Scientist: The target is a DUF4367 domain-containing protein from Clostridiaceae: MKKNASILLLIALAFTLLACKKDIPEAAYMDFITQLEEMNFSVNAEVTDKDILQGERRWLTVNETEHITVYLYDSGSSMEKDASNIDEGGTGYHNGNDSVEISWVSYPHFYKTDNIIILYVGEDETMIHALEDILGDQFAGYQG

The starting design is an 87-residue minibinder: MELTTKDGKYKLTAESELIPNQYEITFDVEEDGKKRKVIEYPLNPDGKPERPSKEEMKELAREALALLGIDVDEEDIEIVSEEDENQ

Here is the predicted structure of the unmutated complex.
């Protein structure tokens, strides 16, 4: 079983800085979290295993109710390459080796900036507006 | 867990993993040696994830097949191995 998420926010920041001197730039990820917090969202972050996308995955719980996944890449180039593998509707991922169909529990919204892809699965308009303010238009998923 | 359709045409290997706040169910679906993958996230309206029951796994398997364009009734899906993934 993976480590408990509720302690991870404080420990993850310290642990990430100390244990993982990096291959992967984290400035955009930390700026994203900072911007959410400046808008009065509470954010609890966990490191989790990779999934379908090639980026390193972080799982965010926002205001204890909404969930955001962030995928971190070693460059903007590798981020864009992986982003191009996502179907316009956000329910398929096809990279030449893998072909995956995904049944999301709610509406997927994919955003990208710098070296990160951000995924929000949900329909909370406050959350969607905040993400658009920080990140711009979504590039895949449910468009409304 | 392993499931099959009663006609033997489709075999599904299901793995369940608890990720923060939900179970992630991955089906590897085999038809005639060809493998495809479907990922599903079971609904959890109370916000706490629960491992799907056997009945829920059969319905998730039916939905996985439907996503691949395969129309099978739930009663035509059988669990053939109940080895659950450790948490």
């Amino acid at each position: 079983m993976k480590k408990n998420a509720s302690i991870l926010l404080l420990i993850a920041l310290a642990f990430t800085l100390l244990a993982c001197k990096k291959d992967i730039p984290e400035a955009a990820y930390m700026d994203f979290i900072t911007q959410l917090e400046e808008m009065n969202f509470s954010v609890n972050a966990e490191v989790t295993d990779k999934d379908i996308l090639q980026g390193e995955r972080r799982w965010l719980t926002v205001n204890e109710t909404e969930h955001i996944t962030v995928y971190l890449y070693d460059s903007g180039s590798s981020m864009e390459k992986d982003a191009s593998n996502i179907d316009e509707g956000g329910t398929g991922y096809h990279n030449g080796n893998d072909s995956v169909e995904i049944s999301w529990v709610s509406y997927p919204h994919f955003y990208k900036t710098d070296n990160i892809i951000i995924l929000y699965v949900g329909e909370d308009e406050t959350m969607i507006h905040a993400l658009e303010d920080i990140l711009g238009d979504q590039f895949a998923g449910y468009q409304g | 867990m392993e499931l099959t359709t009663k006609d033997g045409k489709y075999k599904l290997t299901a793995e369940s993993e608890l990720i923060p706040n939900q179970y992630e169910i991955t089906f590897d679906v085999e038809e005639d040696g060809k493998k495809r993958k479907v990922i599903e996230y079971p609904l959890n309206p109370d916000g706490k994830p629960e491992r799907p029951s056997k009945e829920e796994m059969k319905e998730l398997a039916r939905e996985a097949l439907a996503l691949l364009g395969i129309d099978v009734d739930e009663e035509d899906i059988e669990i053939v191995s109940e080895e659950d993934e450790n948490q």

Where do they meet?

Colleague: All structures and binding effects here are computed predictions, not laboratory measurements. The binder's fourth strand pairs with the target strand running from Ser99 to Ser103, and its side chains reach target Ile52, Val100, Ile102, Trp104 and Val105. Binder residues 19 to 21, where the second strand turns into a loop, meet target Glu46, Trp59 and His67.

Scientist: Binder Ile19 rests against target Trp59. What does p.Ile19Leu do?

Colleague: It ranks higher and becomes the running best. Leu19 keeps that contact and binder Gln22 joins it, though binder Pro20 loses its backbone hydrogen bond to that tryptophan. Binder Tyr41 gains contact with target Ile102 and a backbone bond to target Ser103. Leucine branches farther from the backbone, which may fit the indole ring better.

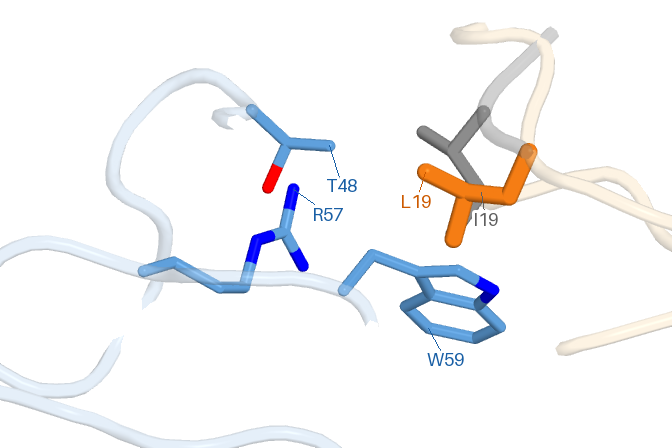
The mutation p.Ile19Leu beside target Thr48, Arg57 and Trp59, with the old side chain gray, the new one orange and target residues blue. Dashes in these pictures mark polar contacts in a single prediction; a bond that most other predictions lack is treated as absent in the text.

Scientist: What about p.Glu24Val/p.Thr26Arg/p.Lys37Gln? In the third strand, Glu24 forms a salt bridge with target Arg57 near target Asp51, while Thr26 has no stable partner. Lys37 touches target Val100 and makes backbone bonds to target Ser99 and Glu101.

Colleague: The variant ranks lower, and cannot be placed reliably on the target. Losing the salt bridge may contribute, but the mutations are not separable.

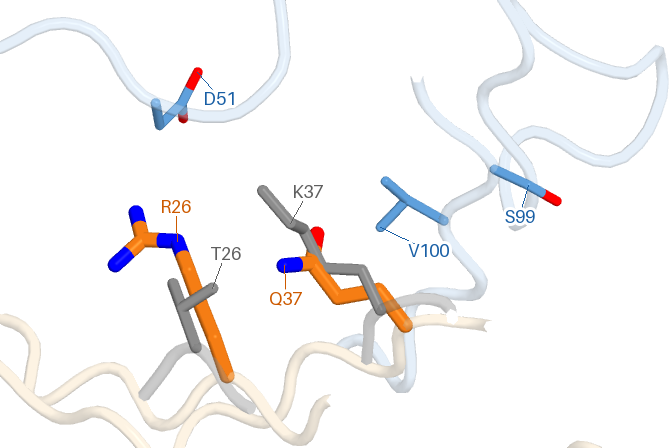
The mutations p.Lys37Gln/p.Thr26Arg with target Asp51, Ser99 and Val100.

Scientist: And p.Pro20Leu/p.Glu24Tyr, replacing the loop proline on target Trp59 and that same glutamate?

Colleague: It comes out far behind in the prediction, with no dependable binding arrangement. Proline may hold the loop in shape, and tyrosine cannot supply glutamate's charge; either loss could matter.

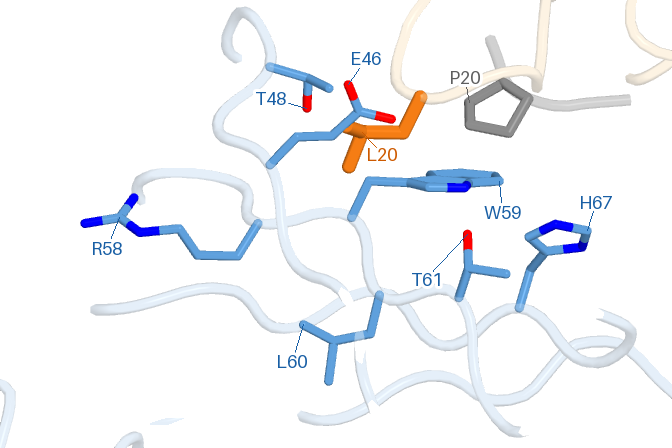
The mutation p.Pro20Leu, overlaid on the earlier design's pose, near target Glu46, Trp59 and His67.

Scientist: How does p.Leu19Val/p.Pro20Ser/p.Leu43Val fare? Leu19 and Pro20 lie against target Trp59, and fourth-strand Leu43 against target Val105.

Colleague: Predicted affinity is far lower, and the placement is uncertain. Shorter side chains and a looser loop plausibly undermine both patches at once.

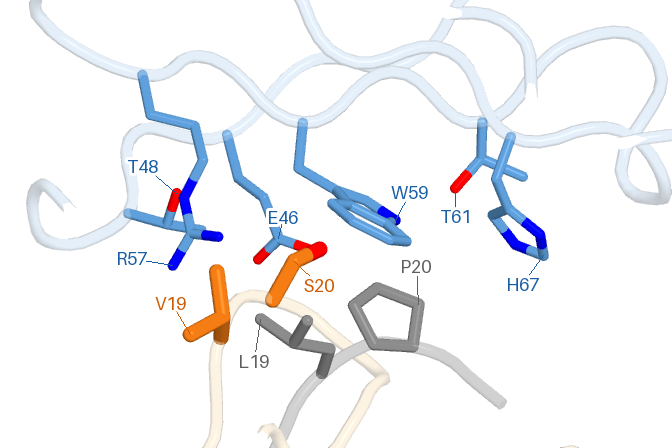
The mutations p.Pro20Ser/p.Leu19Val, overlaid on the earlier design's pose, near target Thr48, Trp59 and His67.

Scientist: Consider p.Lys37Arg/p.Ile39Arg/p.Tyr41Leu, along the pairing strand. Besides their backbone bonds, Lys37 touches target Val100, Ile39 target Ile52 and Val100, and Tyr41 target Ile102 and Trp104.

Colleague: It ranks far lower, without a trustworthy pose. One likely problem is putting arginine's charge at position 39, against a hydrophobic patch, although the other mutations may share the blame.

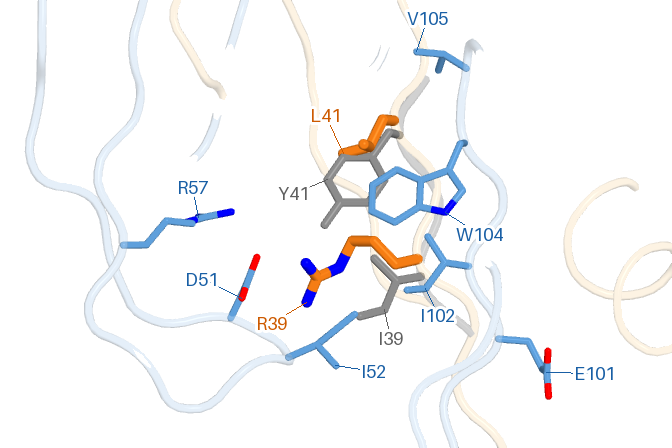
The mutations p.Ile39Arg/p.Tyr41Leu with target Ile52, Ile102 and Trp104.

Scientist: Does p.Asp73Lys matter? That loop aspartate has no lasting contact with the target.

Colleague: The ranking is about level, so the mutation is not kept. Lys73 finds no partner either, which may explain the indifference, though binder Asn21 stops packing against target His67.

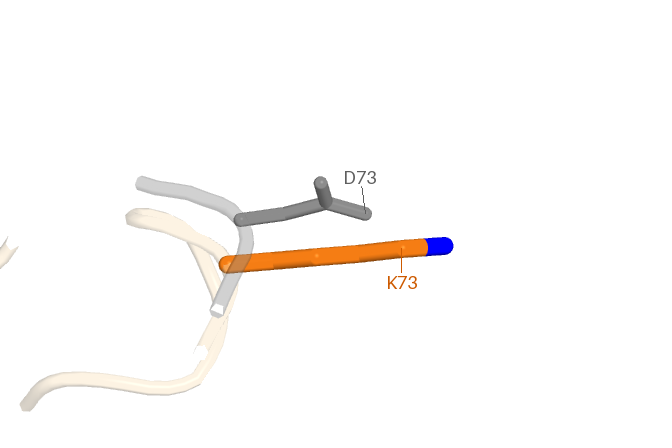
The mutation p.Asp73Lys, with no target residue close enough to draw.

Scientist: What of p.Lys37Tyr, where lysine lies on target Val100 and bonds to the neighbouring backbone?

Colleague: It is predicted to bind more weakly. Tyr37 retains the packing and the backbone bonds to target Ser99 and Glu101, so the contacts do not explain the drop.

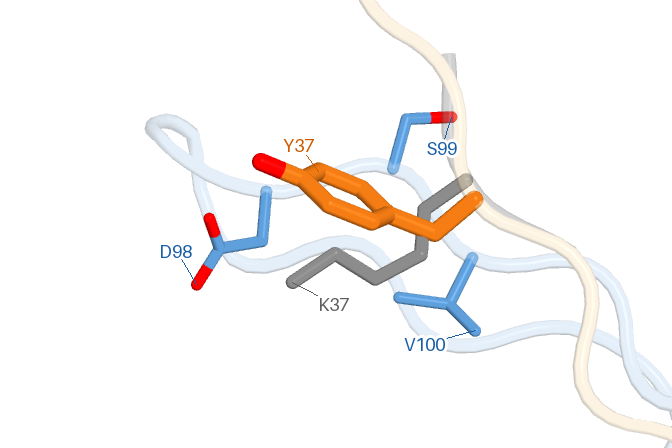
The mutation p.Lys37Tyr with target Asp98, Ser99 and Val100.

Scientist: In p.Glu17Ile/p.Thr26His, second-strand Glu17 starts close to the like charge of target Asp49, and Thr26 is unengaged. What happens?

Colleague: The predicted effect is positive, and both mutations carry forward. Ile17 has no stable contact, while His26 meets target Asp51. Binder Leu19, Pro20 and Ile39 gain target Thr48, Glu46 and Ile102, respectively. Binder Glu40 and Tyr41 lose their interactions with target Ser103, and Tyr41 also leaves target Ile102. Relieved repulsion, the histidine contact or both may outweigh those losses.

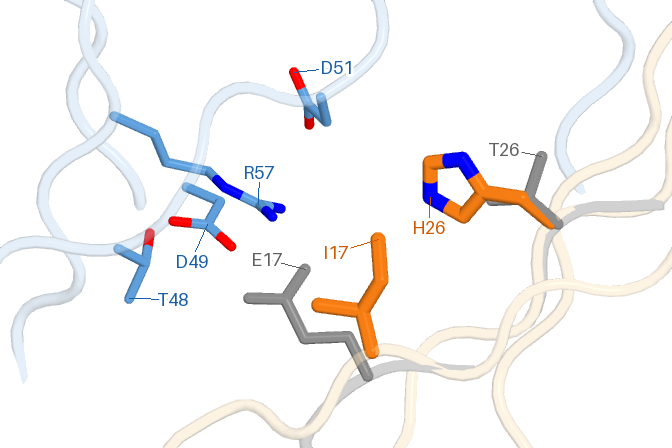
The mutations p.Glu17Ile/p.Thr26His with target Thr48, Asp49, Asp51 and Arg57.

Scientist: Binder Leu43 now only grazes target Val105. What does p.Leu43Glu change?

Colleague: Predicted affinity is essentially unchanged, and the running best stands. Glu43 makes no persistent contact, suggesting that the leucine contributes little here.

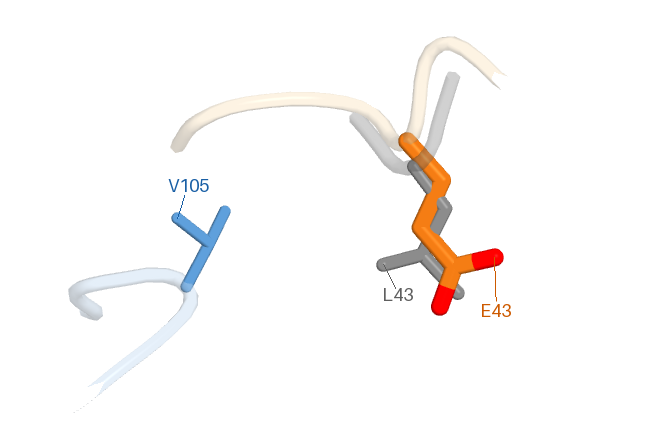
The mutation p.Leu43Glu beside target Val105.

Scientist: And within p.Asn21Ile/p.Pro42Val/p.Leu43Glu? Loop residue Asn21 touches target Trp59 and His67, hydrogen-bonding to the latter, while fourth-strand Pro42 has no regular partner.

Colleague: This variant ranks far higher and becomes the running best. Ile21 lies against target His67. Binder Glu43 and Gln22 meet target Val105, which Val42 just brushes, and binder Tyr41 recovers target Ile102 and its backbone bond to target Ser103. Valine suits a strand better than proline and may improve the pairing, but neither it nor Ile21 is tested alone.

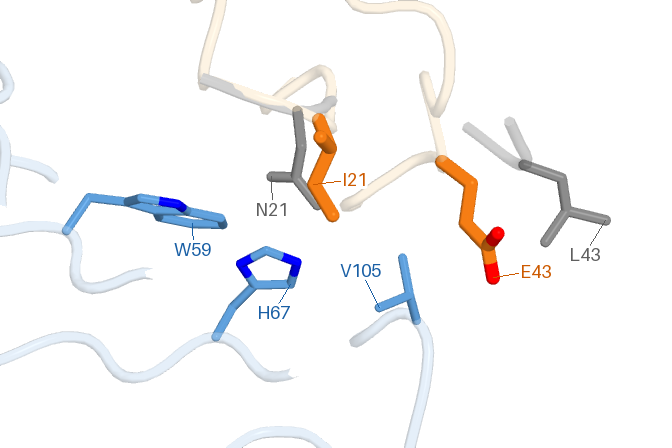
The mutations p.Asn21Ile/p.Leu43Glu with target Trp59, His67 and Val105.

Scientist: How about p.Glu15Lys/p.Asp73Lys? Neither second-strand Glu15 nor Asp73 holds on to the target.

Colleague: It comes out behind in the prediction. Neither lysine engages. Binder Ile21 gains target Trp59, but binder Gln22 loses target Val105, and binder Tyr41 loses target Ile102 and Ser103. The charge reversals may act indirectly.

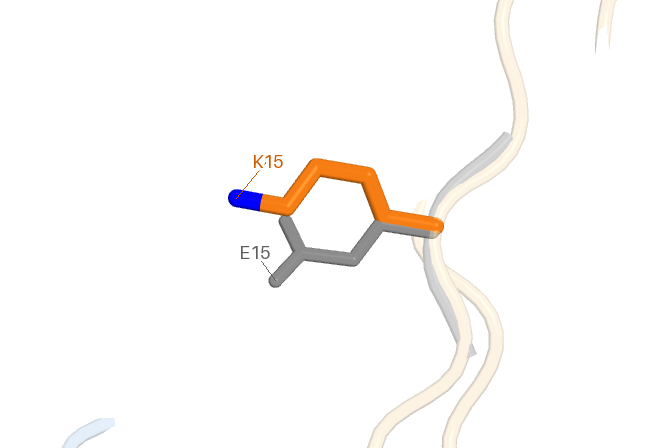
The mutation p.Glu15Lys, with no target residue within drawing range.

Scientist: Third-strand Gln22 sits against target Val105. What follows from p.Gln22Met?

Colleague: Predicted affinity is lower. Met22 keeps that contact and adds target Trp59 and His67, so extra contacts are no guarantee of improvement. They leave the result unexplained, though a polar amide may suit this position better.

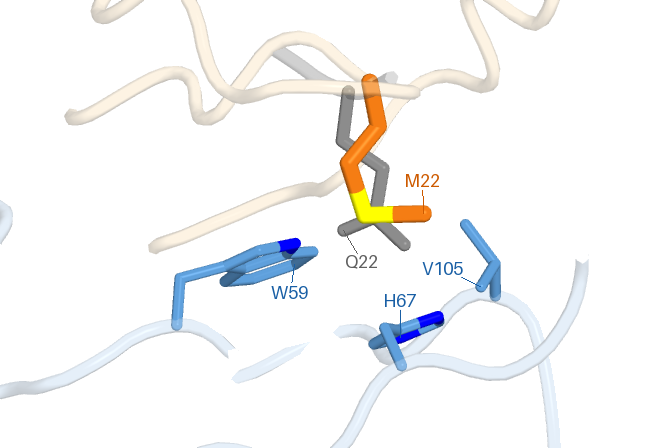
The mutation p.Gln22Met with target Trp59, His67 and Val105.

Scientist: Take p.Leu19Ile/p.Gln22Val/p.Ile39Tyr. Leu19 contacts target Thr48 and Trp59, Gln22 target Val105, and Ile39 target Ile52, Val100 and Ile102.

Colleague: The predicted effect is strongly negative. Ile19 loses target Thr48, Val22 switches to target Trp59, and Tyr39 loses target Ile102 while keeping its backbone bonds. The ring may fit that aliphatic patch poorly, but the variant also undoes the favourable leucine at position 19.

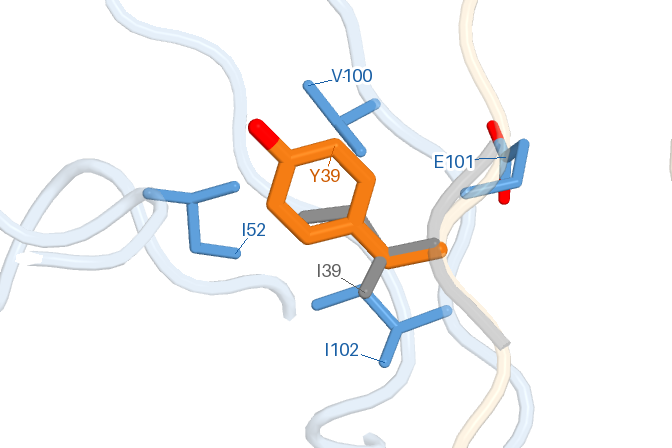
The mutation p.Ile39Tyr with target Ile52, Val100, Glu101 and Ile102.

Scientist: What about p.Ser16Phe/p.Gln22Met, changing an unengaged second-strand serine along with the glutamine on target Val105?

Colleague: It ranks lower. Phe16 finds no partner, and Met22 moves to target Trp59 and His67. Binder Tyr41 loses target Ile102 and Ser103, and binder Glu43 loses target Val105. Since methionine is unfavourable alone, it may account for the decline.

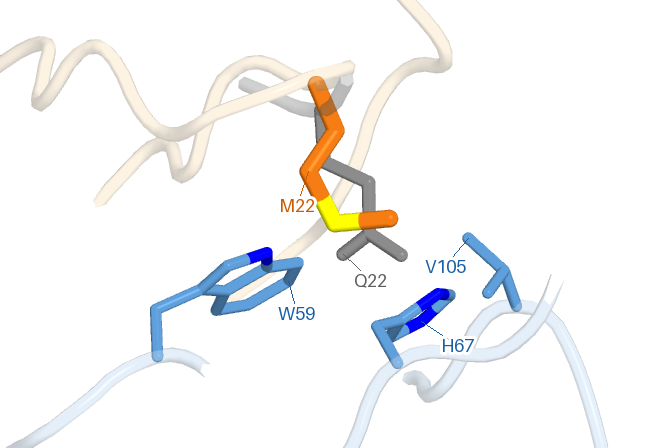
The mutation p.Gln22Met in this variant, beside target Trp59, His67 and Val105.

Scientist: And p.Glu24Ala/p.Tyr41Leu/p.Glu43Asn? Glu24 pairs with target Arg57, Tyr41 covers target Ile102 and Trp104, and Glu43 touches target Val105.

Colleague: It is predicted to bind far more weakly. Ala24 makes no stable contact, Leu41 keeps target Trp104 and its backbone bond but loses target Ile102, and Asn43 still reaches target Val105. Binder Leu19 also leaves target Thr48 and Trp59. Removing both salt bridge and aromatic ring may loosen the wider interface.

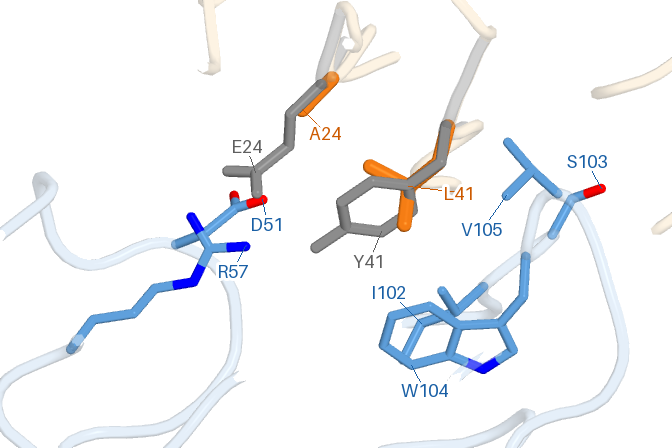
The mutations p.Tyr41Leu/p.Glu24Ala with target Asp51, Arg57, Ile102 and Trp104.

Scientist: In p.Glu2Lys/p.Glu15Lys/p.Val42Pro, the glutamates of the first two strands lack target partners, and Val42 skims target Val105. How does it compare?

Colleague: It falls far behind in the prediction. None of the new residues holds a contact. Binder Tyr41 trades target Ile102 and Ser103 for target Val105, which binder Gln22 loses, while binder Ile21 gains target Trp59. Proline may distort the pairing strand, although similar losses appear in the other Lys15 variant without it.

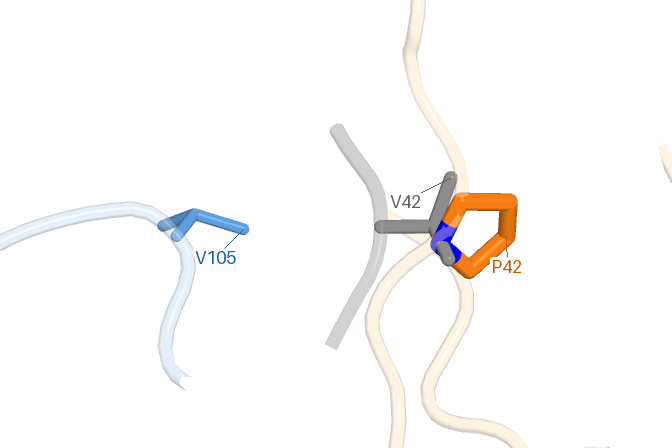
The mutation p.Val42Pro beside target Val105.

Scientist: What does p.Thr4Val/p.Leu19Pro/p.Pro20Gly do? First-strand Thr4 is unengaged; Leu19 and Pro20 share target Trp59, and Leu19 also reaches target Thr48.

Colleague: Predicted affinity is much lower. Pro19 retains only target Trp59, while Gly20 and Val4 have no lasting contacts. Proline in a strand followed by flexible glycine probably disrupts the shape presented to the tryptophan.

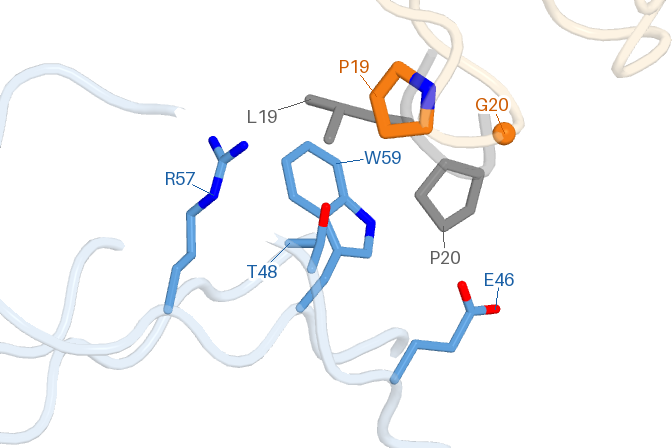
The mutations p.Leu19Pro/p.Pro20Gly with target Glu46, Thr48, Arg57 and Trp59.

Scientist: How about p.Ile21Asp/p.Tyr41Ala, with Ile21 on target His67 and Tyr41 on target Ile102 and Trp104?

Colleague: The predicted effect is negative. Asp21 still touches target His67 and adds a hydrogen bond, whereas Ala41 keeps only the backbone bond to target Ser103. The new polar interaction seemingly cannot repay the lost hydrophobic surface.

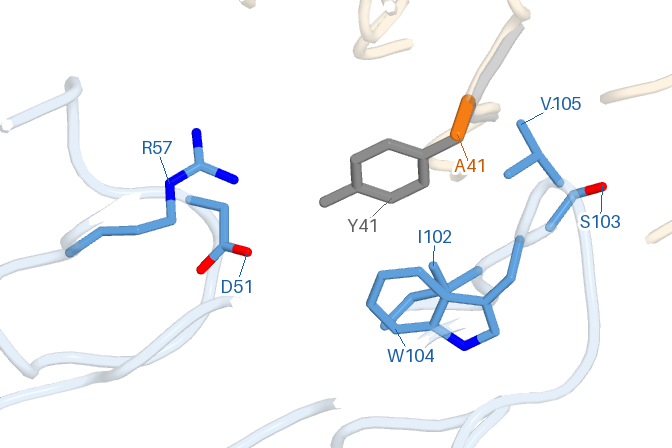
The mutation p.Tyr41Ala with target Ile102, Ser103, Trp104 and Val105.

Scientist: And p.Asn44Arg/p.Val80Glu, at loop and fifth-strand positions without stable target contacts?

Colleague: It ranks about the same and is not carried forward. Neither new side chain engages the target, which is probably why.

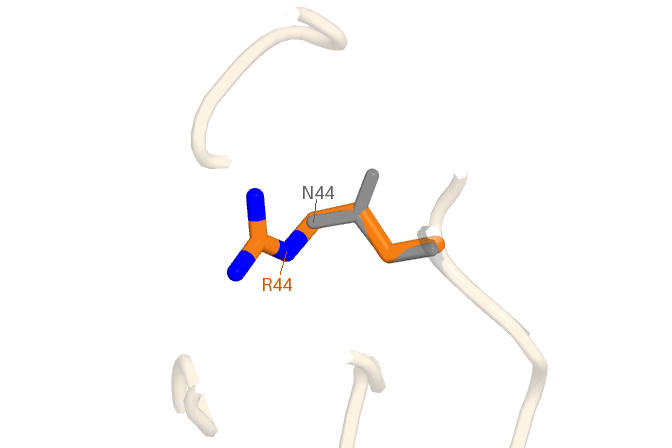
The mutation p.Asn44Arg, with no target residue near enough to show.

Scientist: Which design is best overall?

Colleague: The one carrying p.Glu17Ile/p.Ile19Leu/p.Asn21Ile/p.Thr26His/p.Pro42Val/p.Leu43Glu. It ranks far higher than the start, and its interface is predicted with confidence.

Its sequence is: MELTTKDGKYKLTAESILLPIQYEIHFDVEEDGKKRKVIEYVENPDGKPERPSKEEMKELAREALALLGIDVDEEDIEIVSEEDENQ

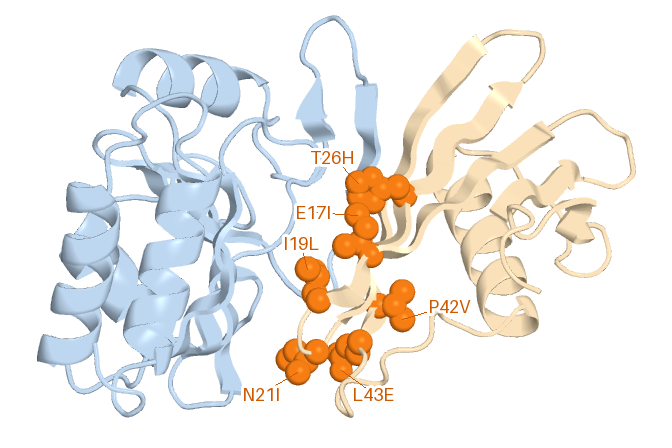
The whole final complex, with the target pale blue, the binder pale orange and side chains that differ from the start as orange spheres.

Scientist: What does this target want from a binder?

Colleague: The predictions favor a strand that pairs with the backbone of target Glu101 and Ser103 through binder positions 37, 39 and 41. They prefer lysine to tyrosine at 37, and favor aliphatic Ile39 against target Ile52, Val100 and Ile102, with aromatic Tyr41 against target Ile102 and Trp104. At the other patch, they favor binder Leu19 and Pro20 on target Trp59, and binder Ile21 on target His67. Binder position 22 does better with glutamine than methionine beside target Val105, and an acid at 24 complements target Arg57.

The better-ranked designs also avoid an acid at binder position 17, near target Asp49, and proline at 42. Variants that put charge or a ring at 39, shrink 41, or replace Pro20 or Glu24 all rank lower. Only the preferences at 19, 22 and 37 rest on single mutations; the others are inferred from combinations. Overall, the predictions favor an intact strand pairing and well-fitted side chains over simply adding bulk or contacts.